# A nanobody against bacterial gamma-glutamylcyclotransferase

The target was a bacterial gamma-glutamylcyclotransferase: MTDLFVYGTLLRGAPQGALLAHLPRTDARVAGRLFRMPAGYPALVLLPDDHPERGFVHGELVSGVDPRLLVLLDRYEGVDEGLYVRREVDVLVGLLRRPALVYEGVQPARNGGVPIPSGRWTQAVRRGRV

The starting nanobody, numbered sequentially along its chain: EVQLVESGGGLVQPGGSLRLSCAASGRIDNNYFMGWYRQAPGKGRELVAGIYPAVDLTGYADSVKGRFTISRDNAKNTLYLQMNSLRPEDTAVYYCAFLDIVPAHKGEPGPMYWGQGTLVTVSS

The predicted pose of the binder on its target:
Amino acid sequence: MTDLFVYGTLLRGAPQGALLAHLPRTDARVAGRLFRMPAGYPALVLLPDDHPERGFVHGELVSGVDPRLLVLLDRYEGVDEGLYVRREVDVLVGLLRRPALVYEGVQPARNGGVPIPSGRWTQAVRRGRV
Amino acid sequence: EVQLVESGGGLVQPGGSLRLSCAASGRIDNNYFMGWYRQAPGKGRELVAGIYPAVDLTGYADSVKGRFTISRDNAKNTLYLQMNSLRPEDTAVYYCAFLDIVPAHKGEPGPMYWGQGTLVTVSS
Repeated sequence: MTDLFVYGTLLRGAPQGALLAHLPRTDARVAGRLFRMPAGYPALVLLPDDHPERGFVHGELVSGVDPRLLVLLDRYEGVDEGLYVRREVDVLVGLLRRPALVYEGVQPARNGGVPIPSGRWTQAVRRGRV
Repeated sequence: EVQLVESGGGLVQPGGSLRLSCAASGRIDNNYFMGWYRQAPGKGRELVAGIYPAVDLTGYADSVKGRFTISRDNAKNTLYLQMNSLRPEDTAVYYCAFLDIVPAHKGEPGPMYWGQGTLVTVSS
């Protein structure tokens, strides 16, 4: 069983969030930057604590993800197509660091991604209202 | 394009059992999520149990684990919810739901499809 940080289309309230609806979630954040890709989906880049462009990407820590569900999520995230890479990361839950998996976008800035300064994937941001 | 028809609701005593059925029609392959939700009076709709056929996995809300079992009959295109050891707090309208799994990078996901619901009342 593995914990997963989600920050976009798998969030509570999003239609595809139903894929994780049976699992416990808590608000969490990770050091990095968030981008809106041209096709309207989010991509995260992890950044070290001392990076000058570091911000926080806000999302949810999902607990207890079954390995078979990770197979489905890898397909969903297009890992074999080179769009995302599944990474291990420490996320923050309040002040506590928790290990998790995350789907990091592959070079979103070079692939036409537009930064999302808030680090939050909202309905307005999805529709291009940044 | 997917239609869902629930049946099997009714009045049952605490400790009793019911089996809900959801007949699905339309195009159905293995790349979907299907589940049972419920809505009690004055409350929001909550997931009870779900099935992920592509990876042969089922999931349950904590409140029903060990008492409810979700299953699917592929030959009949029917989703079932076996509800055992029923409690008054299980009283709700139960809805069957279907969601096509659309990869994040391939565009807008379609809507969740819902049945009309079937009422389950657990009362002495």

Every structure and effect on binding described here came from computation, not experiment.

## The CDR3 loop and its surroundings

For binding to the target, Ala104Ser in the binder was predicted to be neutral. Alanine had rested against target Tyr76 and made a backbone hydrogen bond with it. Serine kept the contact, lost the bond and reached target Thr9, apparently an even trade. We kept the parent sequence.

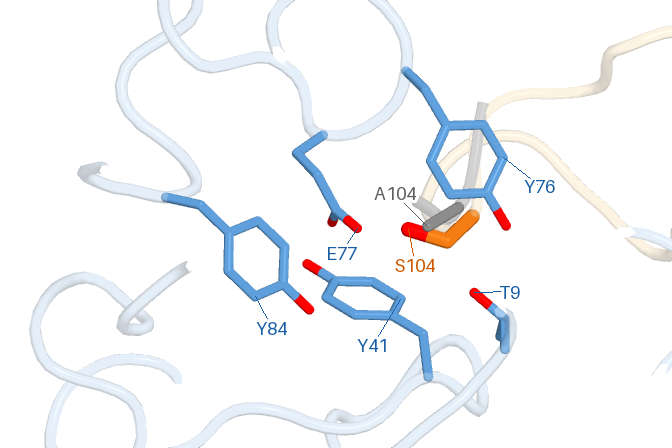
Ala104Ser near target Thr9 and Tyr76, with the old side chain gray, the new one orange and target residues blue. The close-ups each come from a single predicted structure, whose polar contacts are dashed; the text goes by what most predictions agree on, which may be fewer bonds.

The predicted change in binding for Phe33Glu, Ile101Thr, Lys106Leu and Pro109Leu together was a large decrease. The binder could no longer be placed reliably, so we can only say what these positions had provided. Phe33 had touched target Ala18, Ile101 target Leu19 and Leu72, and Pro109 target Pro15 and Gln16, while Lys106 had paired with target Glu81. Polar replacements at hydrophobic contacts may have been costly, but no mutation could be singled out.

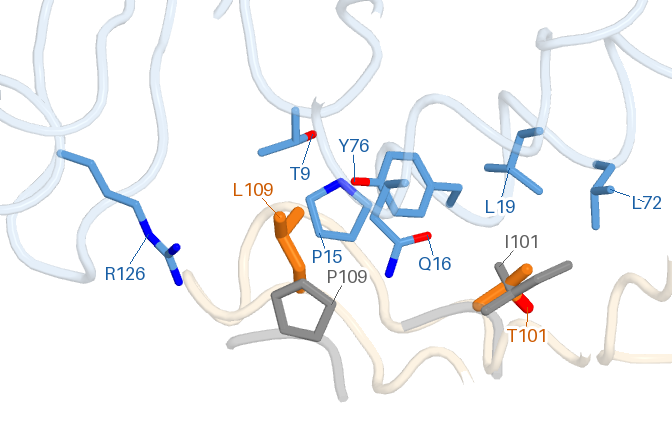
Ile101Thr and Pro109Leu, with target Pro15, Gln16, Leu19 and Leu72.

With Ala104Pro, the binder was expected to bind more readily, and this became the parent sequence. Proline gave up the backbone hydrogen bond but lay against both target Tyr41 and Tyr76. Binder Pro103 also reached Tyr76, while Phe33 lost target Ala18. Proline rings sit well against aromatic faces and restrict a loop, and either property could explain the gain.

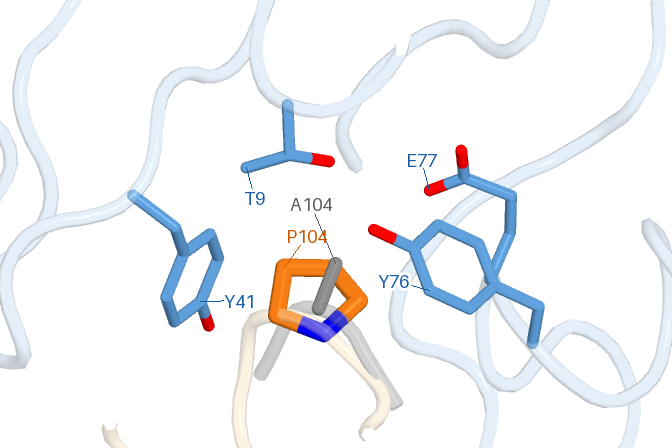
Ala104Pro beside target Tyr41 and Tyr76.

## CDR1, CDR2 and the target's helices

In CDR2, Asp56Asn was predicted to be neutral for binding and was not retained. Both residues bonded to target Arg68 through their backbone, which probably explains why the charge mattered little. Binder Pro104 picked up target Thr9 without evident benefit.

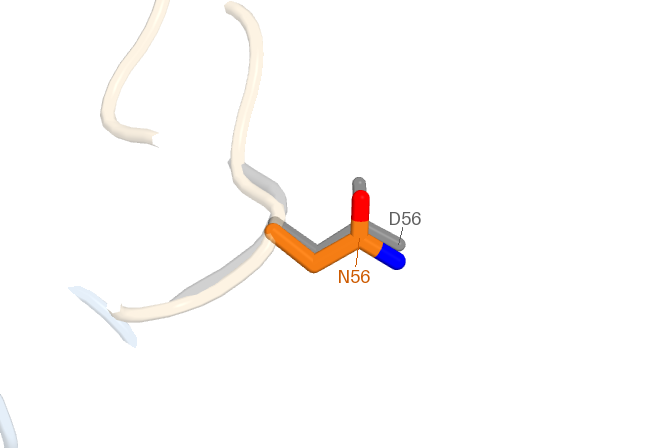
Asp56Asn, with no target residue close enough to be drawn.

For Phe33Ile in CDR1, the computed change was an increase in binding, and we carried it forward. By now phenylalanine touched only target Leu19, whereas isoleucine touched both Ala18 and Leu19. The compact, branched side chain seemed to fit this helical patch better than a flat ring.

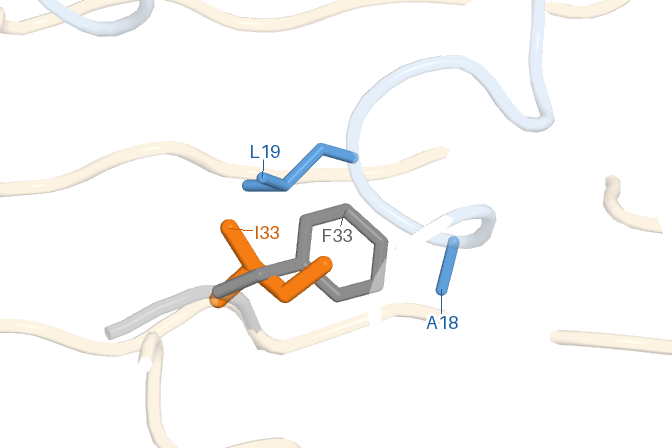
Phe33Ile against target Ala18 and Leu19.

Carrying Ile33Val and Val102Glu, the binder was expected to bind less readily. The shorter valine lost target Ala18, although binder Met112 reached it instead. Glu102 preserved the backbone hydrogen bond to target Gln16, but binder Ile101 and Pro103 both left target Tyr76. Poorer nonpolar contact was a plausible cause, though either mutation could have been responsible.

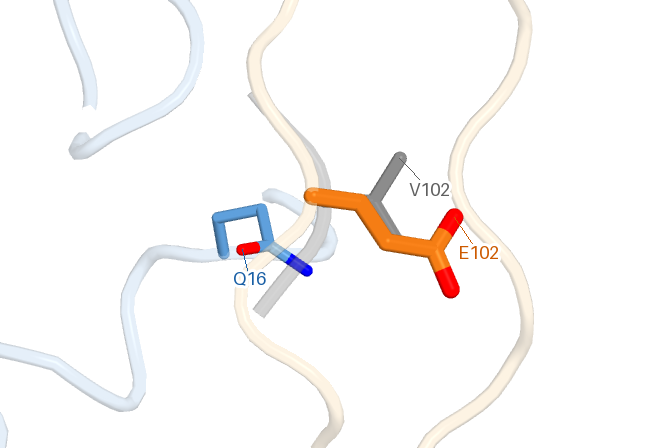
Val102Glu beside target Gln16.

The pair Tyr52His and Val55Tyr was predicted to be detrimental to binding. Tyr52 had touched target Leu19, His22, Leu69 and Leu72, with hydrogen bonds to His22 and the Leu19 backbone. Histidine kept only Leu72. At position 55, tyrosine held target Val71 and Leu72 but exchanged contact with Arg68 for a hydrogen bond to Arg75. Binder Leu57 also lost target Asp66, and Ile101 lost Leu72. I would suspect the dismantled Tyr52 network, although the mutations were never separated.

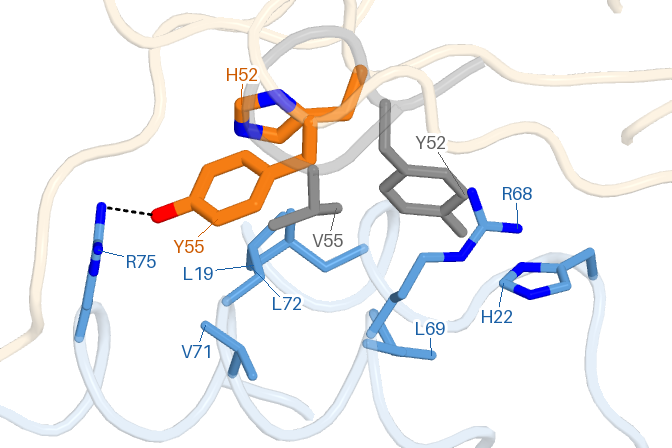
Tyr52His and Val55Tyr among target Leu19, His22, Leu72 and Arg75.

## The edges of the interface and CDR3

The modelled effect of Ala54Ser with Gly110Pro was an increase in binding, giving us a new parent sequence. Ala54 had grazed target Arg75, and serine grazed Leu72 as well. Gly110 had brushed target Pro15, while proline made no consistent contact. Meanwhile, binder Ile101 and Pro103 lost target Tyr76, and Lys106 lost its salt bridge to target Glu81. These contacts did not explain the gain; a stiffer CDR3 is one possibility.

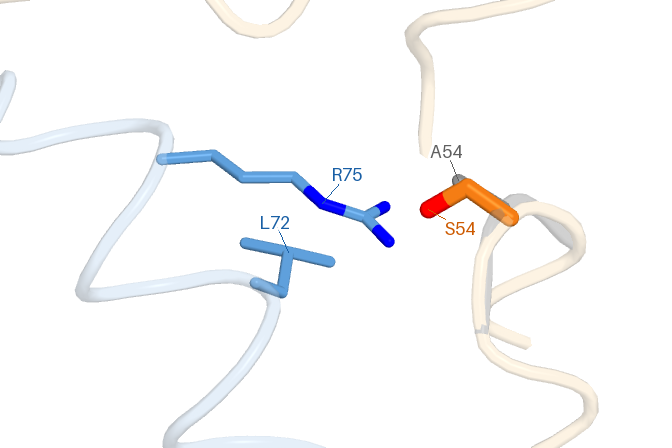
Ala54Ser near target Leu72 and Arg75.

With His105Ile and Pro109Leu, the binder was expected to bind far less readily. Isoleucine kept histidine's contacts with target Tyr41 and Leu83 but could not hydrogen-bond to Glu81. Leu109 stayed on target Gln16 and swapped Pro15 for Thr9. Binder Ile101 regained target Tyr76, but Glu108 lost its salt bridge to target Arg126. Both variants containing Pro109Leu had now fared very poorly, suggesting that proline helped shape the loop, though neither tested it alone.

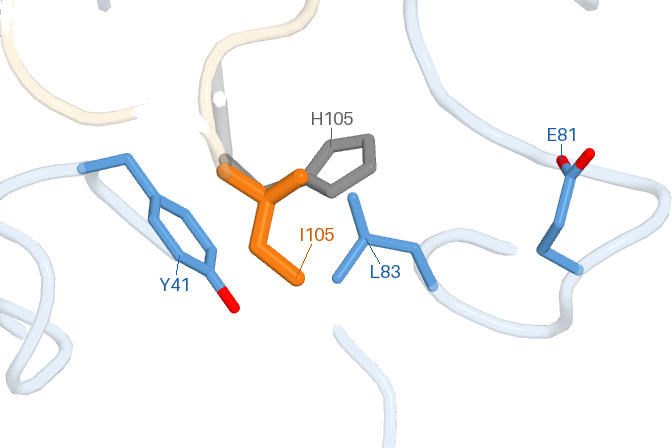
His105Ile with target Tyr41, Glu81 and Leu83.

For binding, Asn30Ser in CDR1 was predicted to be neutral, so the parent sequence stood. Neither residue had a lasting contact with the target. Binder Pro109 slipped off target Pro15 at little apparent cost.

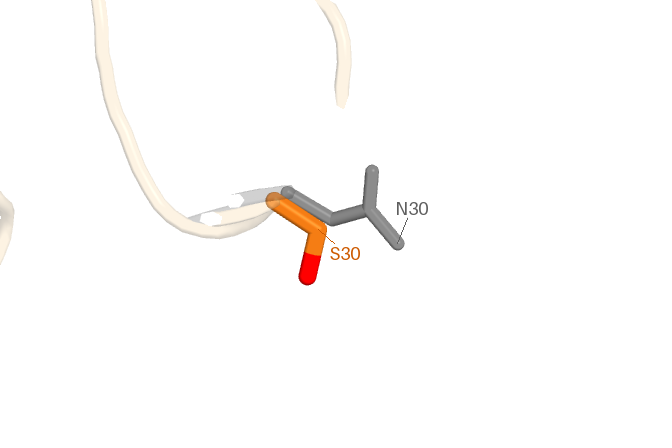
Asn30Ser, with no target residue near enough to be shown.

## CDR2 around Arg68, and the CDR3 contacts

Asp56Glu brought essentially no change in computed binding and was left behind. The backbone hydrogen bond to target Arg68 persisted, and binder Ile101 touched target Tyr76 again. As with asparagine, the side chain seemed secondary here.

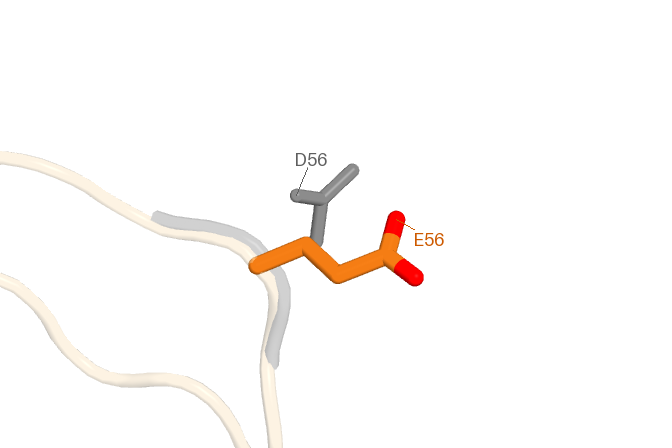
Asp56Glu, with no target residue within drawing range.

With Leu57Ile, the binder was expected to bind less readily. Isoleucine kept leucine's contacts with target Asp66 and Leu69 and added Arg68, but binder Val55 lost target Val71. Branching nearer the backbone may have shifted the loop. Notice that an added contact did not guarantee a better prediction.

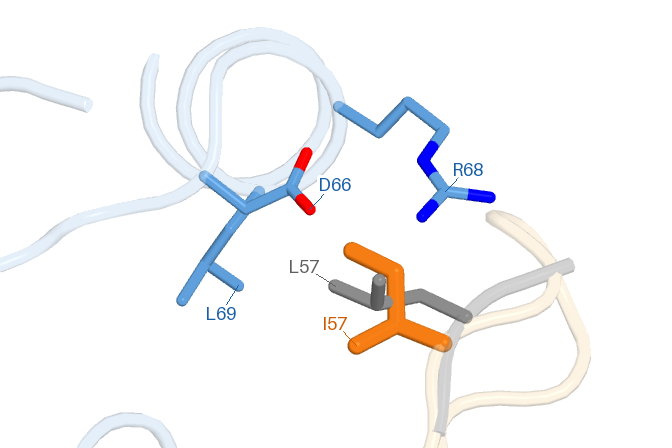
Leu57Ile beside target Asp66, Arg68 and Leu69.

Together, Val55Ile, Leu57Tyr, Asp100Tyr and His105Asn were predicted to be beneficial, and all four entered the parent sequence. Ile55 kept target Arg68 and Leu72 and traded Val71 for Leu69. Tyr57 kept target Asp66, left Leu69, reached Arg68 and His22, and hydrogen-bonded to His22. Tyr100 preserved the backbone bond to target Gln16. Asn105 stayed against target Tyr41 and Leu83 without the bond to Glu81, so that bond appeared dispensable. Tyrosine's reach and hydroxyl at position 57 offer an attractive explanation, but the credit belonged to the set.

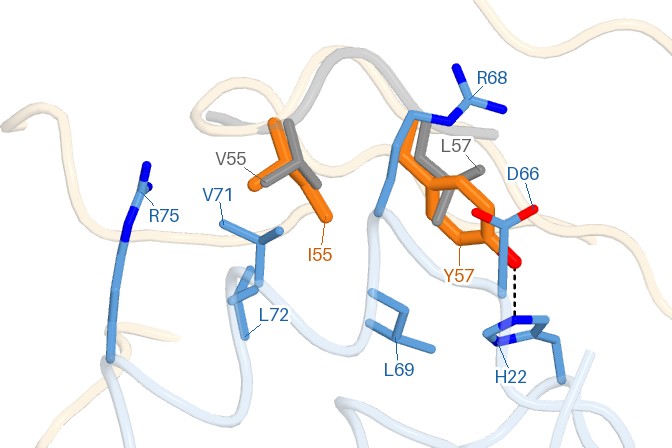
Val55Ile and Leu57Tyr with target His22, Asp66, Arg68, Leu69 and Leu72.

For Asp56Glu, Tyr57Arg, Pro104Thr and Asn105Gly, the predicted change was a large decrease in binding. Glu56 replaced its backbone bond with a salt bridge to target Arg68. Arg57 formed one with target Asp66 but lost His22 and Arg68. Thr104 retained target Tyr41, reached Leu83 and Tyr84, and hydrogen-bonded to Glu77 and the Tyr76 backbone. Gly105 only skimmed target Tyr41 and Leu83.

Elsewhere, binder Lys106 recovered its salt bridge, Pro103 regained target Tyr76, and Tyr52 bonded to the target's Ala18 backbone. Yet binder Tyr52, Leu99 and Ile101 lost target Leu69, Gln16 and Leu72, respectively. The new polar links apparently could not offset poorer packing and, perhaps, a looser loop.

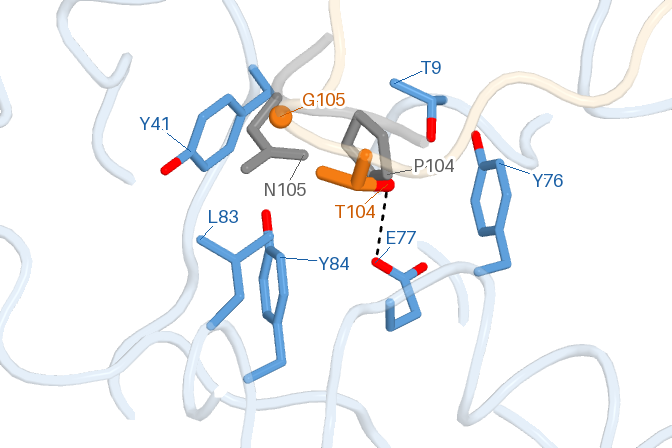
Pro104Thr and Asn105Gly among target Tyr41, Tyr76, Glu77, Leu83 and Tyr84.

With Val102Thr and Glu108Asp, the binder was expected to bind about as before, and we kept the parent sequence. Threonine preserved the backbone hydrogen bond to target Gln16, and aspartate preserved the salt bridge to target Arg126.

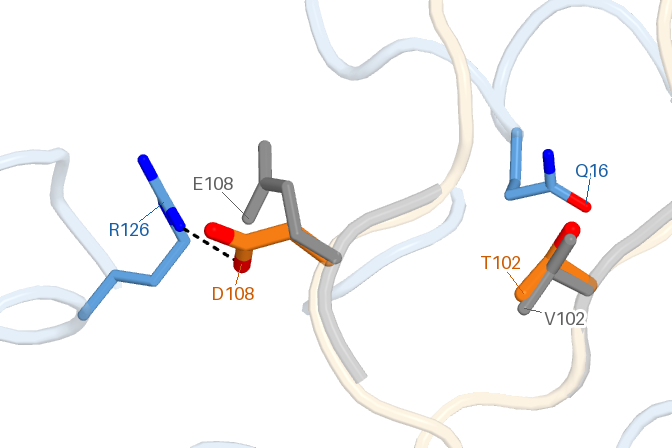
Val102Thr and Glu108Asp with target Gln16 and Arg126.

## What this target wants

The best design was the thirteenth variant, carrying Phe33Ile, Ala54Ser, Val55Ile, Leu57Tyr, Asp100Tyr, Ala104Pro, His105Asn and Gly110Pro. It was predicted to bind far better than the starting nanobody, with a confidently modelled interface.

Its sequence: EVQLVESGGGLVQPGGSLRLSCAASGRIDNNYIMGWYRQAPGKGRELVAGIYPSIDYTGYADSVKGRFTISRDNAKNTLYLQMNSLRPEDTAVYYCAFLYIVPPNKGEPPPMYWGQGTLVTVSS

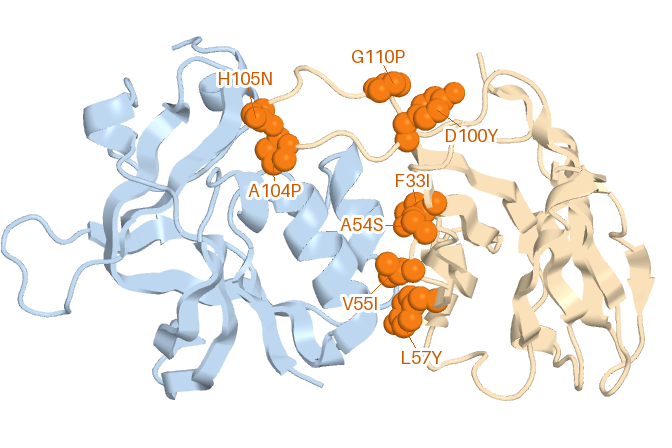
The final complex, with the target pale blue, the binder pale orange and side chains that differ from the start as orange spheres.

The predictions favored close hydrophobic contact with the target's helices: binder Ile33 on Ala18 and Leu19, Ile55 on Leu69 and Leu72, and Ile101 on Leu19, Leu72 and Tyr76. Tyrosines at binder positions 52 and 57 combined packing with hydrogen bonds to target His22, which framework Leu47 also touched. In CDR3, the predictions favored Pro104 between target Tyr41 and Tyr76, with a side chain at 105 reaching Tyr41 and Leu83. Only Ile33 and Pro104 improved predicted binding as single mutations.

Binder positions 56, 100 and 102 bonded through their backbones and accepted some substitution, while either acidic residue at 108 could pair with target Arg126. The predictions argued against isoleucine at 57 and, on evidence from combined mutations, against shrinking Ile33 or Tyr52, replacing Pro109 with leucine, or trading snug packing for additional salt bridges.